Minibinder mutations at a methyl-accepting chemotaxis protein interface

The target is a methyl-accepting chemotaxis protein from Methanosarcinales, or possibly one domain of it. Its site is mostly helical, with some loop residues, and mixes aromatic and aliphatic side chains with charged ones.

Target sequence: MDCNTTEKKFDMNEYISQAEREHMLFKLHRYLAWVGESIPEMITIDGQDTQLHDLVWKLIQKKRLTESERKCVKWLIRKLETIEQIDEESIEKARLTRARAEHIQDEAAGLLRAIMDLKDLEEGRIQQADFEKLNITDKVEDARRWVKYMKKMRE

Starting binder, 86 residues: MRLFDLDDVDDDLSDEGYLELAQALYNRSIELLDEGRIEDAEAYNADAQAVLRKGGRATGREPEYAEWARQMRRLYEYLLERARRR

Modelled complex:
């Protein structure tokens, strides 16, 4: 295929440049690209593998949180924030191939989504009916449209 | 601080126009936050929120614009909390 002979502008095995680091962090902090990212299925918290996607989903579906569940949400938010900040530090400072950096950026984006969903749940902003209106496909399309706008504004 | 007058924003922009304006205001709010100018950053973030709400009323797509505004506010709040930790 002719696409296979076209040299990609990025070699995925090359280490990322300083400019690439800054752009990846810029996207996490300024673009809504994380809106369409999937919450990681698994994440390691305190040495224990946690089925994060299922856990967040179960908590969001509850009509009312018990005091114990509310403490769980606060604990989880705190742990996820720590992991997300470590991911950002890795993008900023670690020697990473482009493939590794993109994997870490995808994880950070998914963690930001999980953190935001849990904070909305903690504050009582998510109702089951309202959540069902927030179609994940629509969020992905909105994020992609937003990213395209930002790219156009910078040309 | 430059004051942004929402009444001067056209009522007939496209979705693209409202999103570009809101994104520009949001980007400025984050720049100000990074500089430690928190009050100015808050004003720009509030202006971005207001533009999205006006866009929702003007286009009839209020739920979509409200969700965009909510997500912008949430990321801003997260970054603000980090900035206040030094």
């Amino acid at each position: 295929m002719d696409c296979n002979t076209t040299e990609k502008k990025f070699d995925m095995n090359e280490y990322i440049s300083q400019a690439e680091r800054e752009h990846m962090l810029f996207k996490l902090h300024r673009y809504l690209a994380w809106v369409g990212e999937s919450i990681p299925e698994m994440i390691t918290i305190d040495g224990q593998d946690t089925q994060l996607h299922d856990l967040v989903w179960k908590l969001i579906q509850k009509k009312r949180l018990t005091e114990s569940e509310r403490k769980c949400v606060k604990w989880l938010i705190r742990k996820l924030e720590t992991i997300e900040q470590i991911d950002e530090e890795s993008i900023e400072k670690a020697r990473l191939t482009r493939a590794r950096a993109e994997h870490i950026q995808d994880e950070a984006a998914g963690l930001l989504r999980a953190i935001m969903d849990l904070k909305d749940l903690e504050e009582g902003r998510i109702q089951q009916a309202d959540f069902e209106k927030l179609n994940i496909t629509d969020k992905v399309e909105d994020a992609r449209r937003w990213v395209k706008y930002m790219k156009k504004m910078r040309e | 601080m430059r004051l942004f007058d929402l009444d001067d924003v056209d009522d007939d922009l496209s979705d693209e126009g409202y999103l570009e304006l809101a994104q520009a205001l949001y980007n400025r709010s984050i720049e100000l936050l990074d500089e430690g100018r928190i009050e100015d950053a808050e004003a720009y973030n509030a202006d971005a929120q207001a533009v999205l709400r006006k866009g929702g009323r003007a286009t009839g797509r209020e739920p979509e614009y409200a969700e965009w505004a909510r997500q912008m506010r949430r990321l801003y709040e997260y970054l603000l909390e980090r900035a206040r930790r030094r």

The binder meets the site with helices 1 and 3. Each mutant is made from, and compared with, the working design, meaning the best design so far. All structures are computed, and each effect on binding is judged from the modelled interface, not measured.

L79W, in helix 3, is predicted to impair binding. The leucine rests against target H29, and with tryptophan the binder cannot be placed reliably. The large ring may fit poorly, but there are no dependable contacts to confirm this. L79 stays.

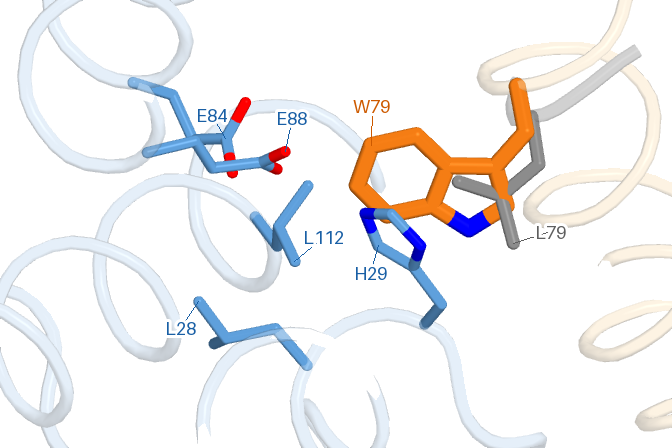
Binder L79W, with the old side chain in gray, the new one in orange, and target residues including H29, E88 and L112 in blue. Each close-up shows one of several predicted models, with close polar atoms joined by dashes; the text counts only contacts that most of the models share.

Y26E, in helix 1, is predicted to be harmful and is dropped. The tyrosine hydrogen-bonds to the backbone of target H29 and lies against target R30. The mutant's pose is uncertain, but glutamate probably replaces neither the ring's packing surface nor its hydroxyl.

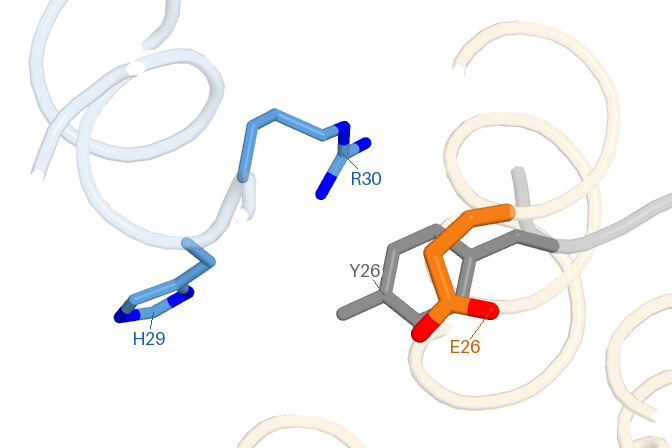
Y26E beside target H29 and R30.

Together, D15N and L79I are predicted to impair binding. Binder D15, in helix 1, has no stable target partner at this stage, while L79 touches target H29. The mutant has no trustworthy pose and the effects cannot be separated, so neither mutation is kept.

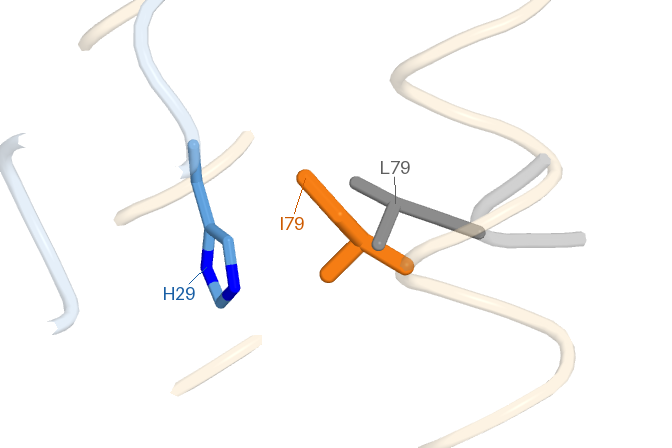
L79I beside target H29.

R74M, in helix 3, is predicted to leave binding about the same. Arginine packs against target M116 and K119 and forms salt bridges with D120 and E123, but sits near the target's positive R125. Methionine simply touches target M116 and D120. Relief of repulsion may offset the lost salt bridges. The working design retains R74.

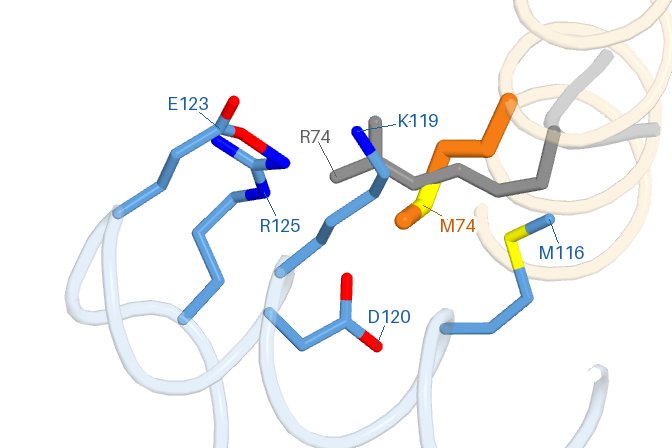
R74M with target M116, K119, D120, E123 and R125.

L75F, in helix 3, is predicted to improve binding. Phenylalanine keeps the leucine's contacts with target H29 and W34 and also reaches L112 and M116, which suggests that the ring fills a hydrophobic patch more completely. Elsewhere, binder N27 now meets target R30, and binder Y78 meets target I115 and K119 while losing its hydrogen bond to E84. F75 joins the working design.

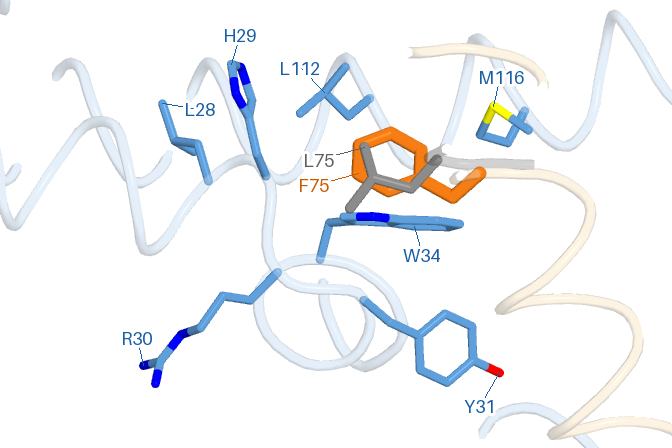
L75F among target H29, W34, L112 and M116.

The helix 3 pair E64L and W68Y is predicted to be harmful and is set aside. E64 only grazes target K139, and leucine finds no lasting partner. W68 packs against target Y31 and L32, whereas tyrosine makes a backbone hydrogen bond to Y31, and the binder shifts. Lost tryptophan packing is a plausible cause, though neither mutation is tested alone.

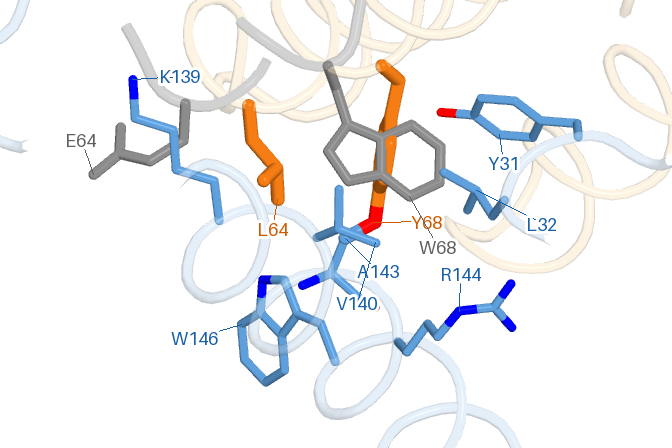
W68Y and E64L near target Y31, L32, K139 and W146.

With L79F, in helix 3, the prediction is impaired binding. The ring still touches target H29, but the binder moves, separating its W68 from target L32 and its F75 from target H29. Extra bulk here seems to disturb packing elsewhere, and leucine stays.

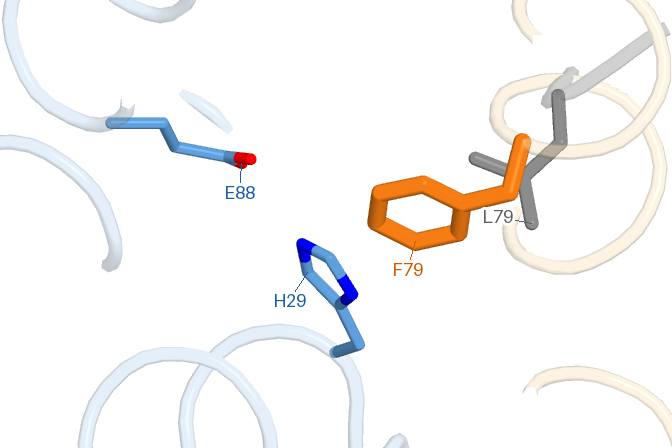
L79F beside target H29 and E88.

E31I, in helix 1, is predicted to be very harmful and is discarded. The glutamate lies against target F26, and the mutant finds no reliable placement. That contact does not explain so large an effect.

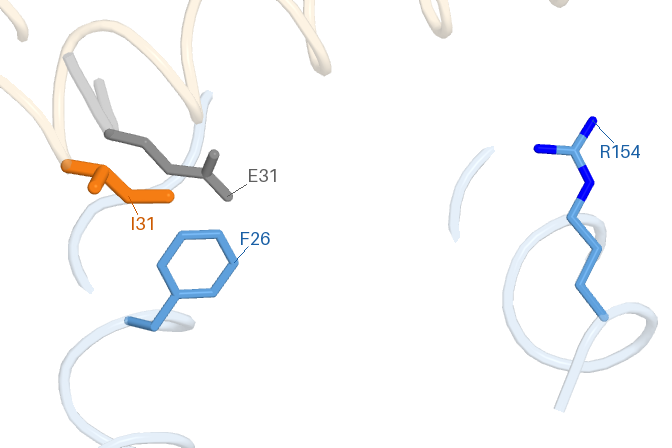
E31I near target F26 and R154.

Q23M in helix 1 and Q71R in helix 3 are together predicted to improve binding greatly. Position 23 trades contact with target M150 for Y31 and M153, nonpolar surfaces that should suit a flexible, hydrophobic methionine. R71 packs against target V35, which the glutamine only brushes. Binder D15 also gains a salt bridge to target R145 and contact with Y149, and binder E16 gains packing against target K152. Neither mutation can be credited alone, and both are carried forward.

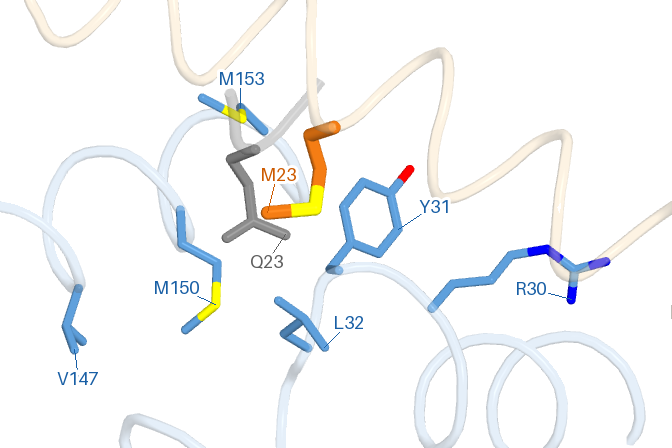
Q23M among target Y31, M150 and M153.

The loop mutation D12G is predicted to be harmless, with no clear gain. Neither residue holds a contact with the target, which fits the lack of change. The working design keeps D12.

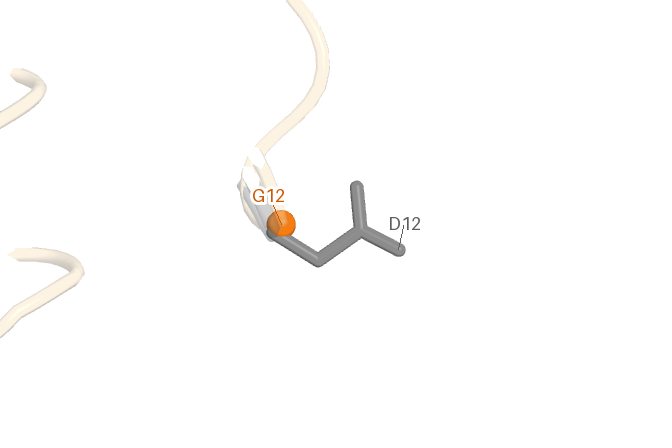
D12G, with no target residue close enough to draw.

F75K, in helix 3, is predicted to impair binding severely. The phenylalanine now nestles among target H29, L32, W34, L112 and M116. Lysine gives no dependable pose, probably because burying a charge in this largely nonpolar patch is costly. F75 stays.

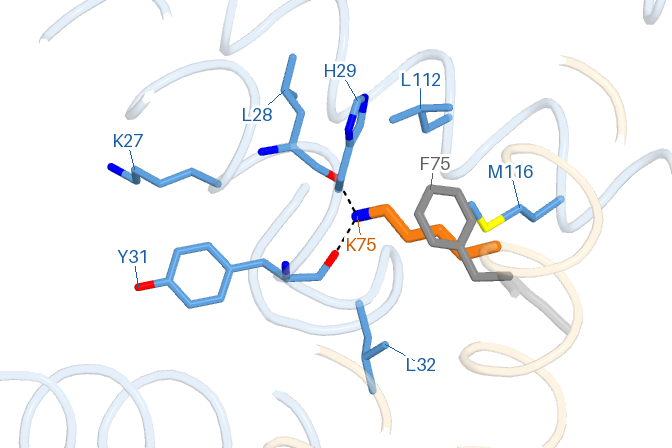
F75K among target H29, L32, L112 and M116.

L79W, made this time in the current working design, is predicted to be very harmful and is dropped. Leucine touches only target H29, while tryptophan adds a hydrogen bond to that residue's backbone and reaches target E88 and L112. The binder shifts, however: its D15 loses target R145 and Y149, and its L19 loses target M153. Local gains on helix 3 appear to come at the expense of helix 1.

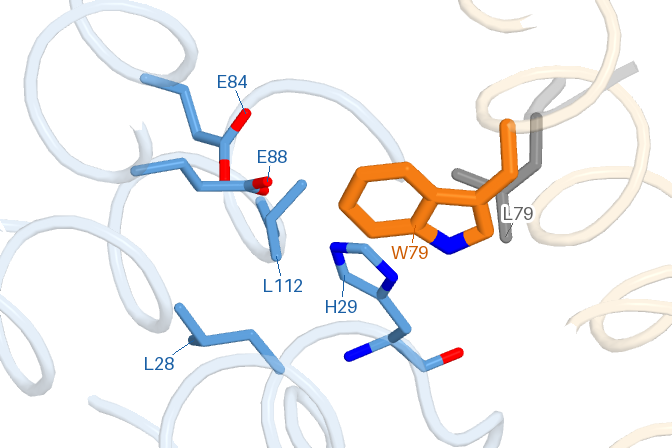
L79W with target H29, E88 and L112.

For I30H, in helix 1, the prediction is greatly impaired binding. Isoleucine lies against target H29 and R30. Histidine keeps the R30 contact and hydrogen-bonds to the H29 backbone, while binder Y26 loses its own bond to that backbone, so the two may compete. Binder D15 and L19 also part from target W146 and M153, respectively. I30 is retained.

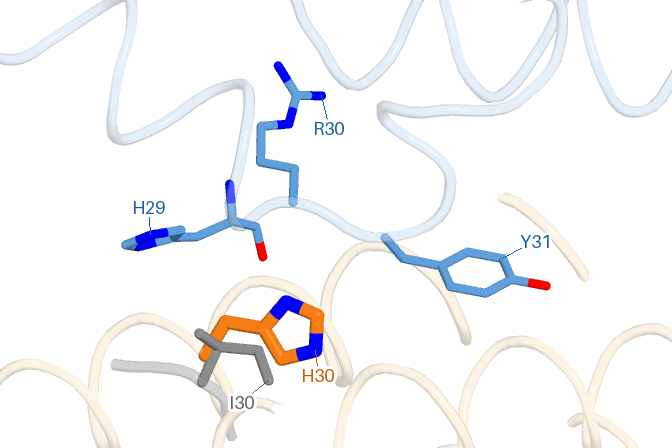
I30H beside target H29, R30 and Y31.

Combining E64W and Y78R in helix 3 is predicted to be very harmful, and neither is kept. E64 touches target W146, near the like-charged D142, and Y78 rests on target I115, M116 and K119. Arginine might be repelled by that lysine, or tryptophan might crowd its neighbors, but without a reliable pose or single mutants the cause is unresolved.

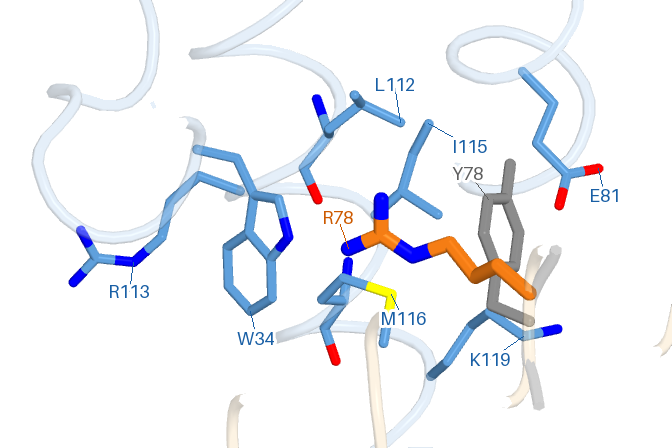
Y78R laid onto the working design's pose, near target I115, M116 and K119.

E16A, in helix 1, is predicted to impair binding sharply. Glutamate packs against target Y149 and K152 and forms a salt bridge with the lysine. Alanine keeps only the Y149 contact, pointing to a need for the glutamate's reach, its charge or both. E16 stays.

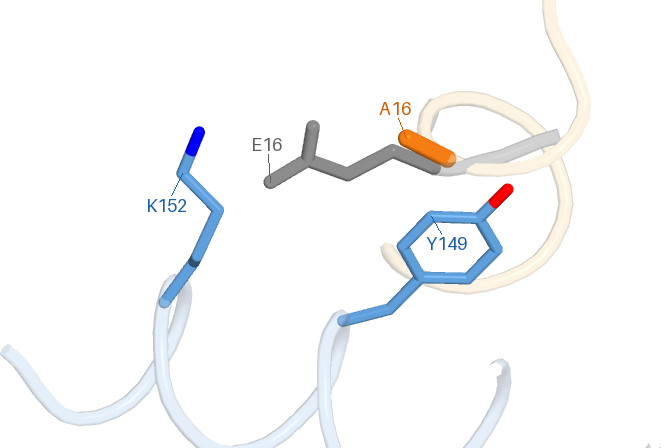
E16A beside target Y149 and K152.

A mutant carrying R61Q in a loop and R82K in helix 3 is predicted to impair binding greatly and is set aside. Glutamine removes a positive charge near target R145. Lysine preserves the salt bridges of R82 to target E84 and E88, but hydrogen-bonds to target Q85 instead of H29. The binder moves, and its D15 loses target R145, W146 and Y149. The bond to H29 may help hold the pose, although either mutation could be responsible.

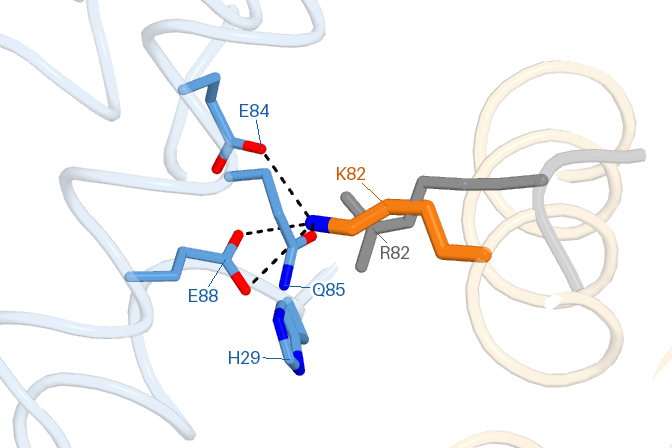
R82K with target H29, E84, Q85 and E88.

E16L, in helix 1, is predicted to be very harmful and is not kept. Leucine touches target Y149 and M153 but gives up K152. Binder D15 also loses target R145 and Y149, and binder L19 loses target M153. Since both alanine and leucine fare badly, nonpolar packing seems a poor substitute for the salt bridge.

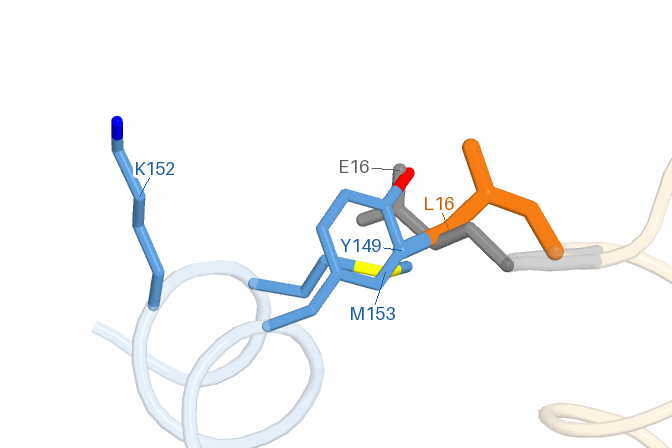
E16L beside target Y149, K152 and M153.

The best design overall carries Q23M, Q71R and L75F. Its interface is modelled with confidence, and it is predicted to bind far better than the starting binder.

Final sequence: MRLFDLDDVDDDLSDEGYLELAMALYNRSIELLDEGRIEDAEAYNADAQAVLRKGGRATGREPEYAEWARRMRRFYEYLLERARRR

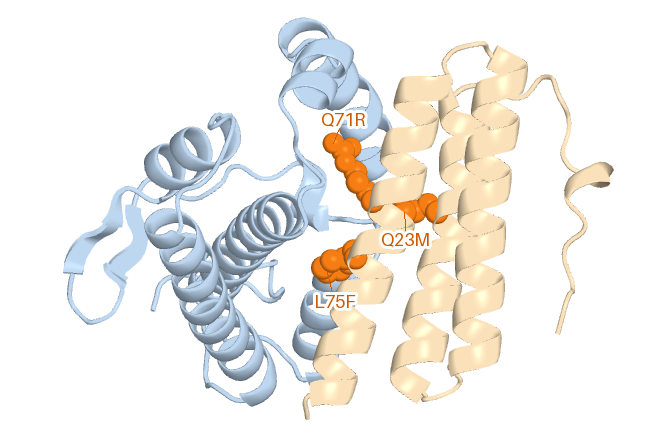
The final complex, with the target in pale blue, the binder in pale orange, and the side chains from Q23M, Q71R and L75F as orange spheres.

The predictions favor a binder that covers the target's nonpolar surface and pairs with the charges around it. On helix 3, that means phenylalanine at 75 against target L32, W34, L112 and M116, and leucine at 79 against target H29. M23 and R71 are favored as a pair, the first meeting target Y31 and M153 and the second target V35. On helix 1, the predictions prefer glutamate at 16 for target K152, and tyrosine at 26 and isoleucine at 30 along target H29 and R30. Binder E31 is also preferred, for unclear reasons. The binder's aromatic W68 and Y78, and its R82 facing target E84 and E88, look worth keeping, though each is changed only in a double mutant. Position 74 tolerates methionine, and position 12 glycine.

The predictions disfavor lysine at 75, glutamate at 26, histidine at 30, nonpolar replacements at 16 and aromatic rings at 79. A larger side chain is favored where it adds packing and leaves the binder seated, and disfavored where its new contacts come with a shift that undoes others.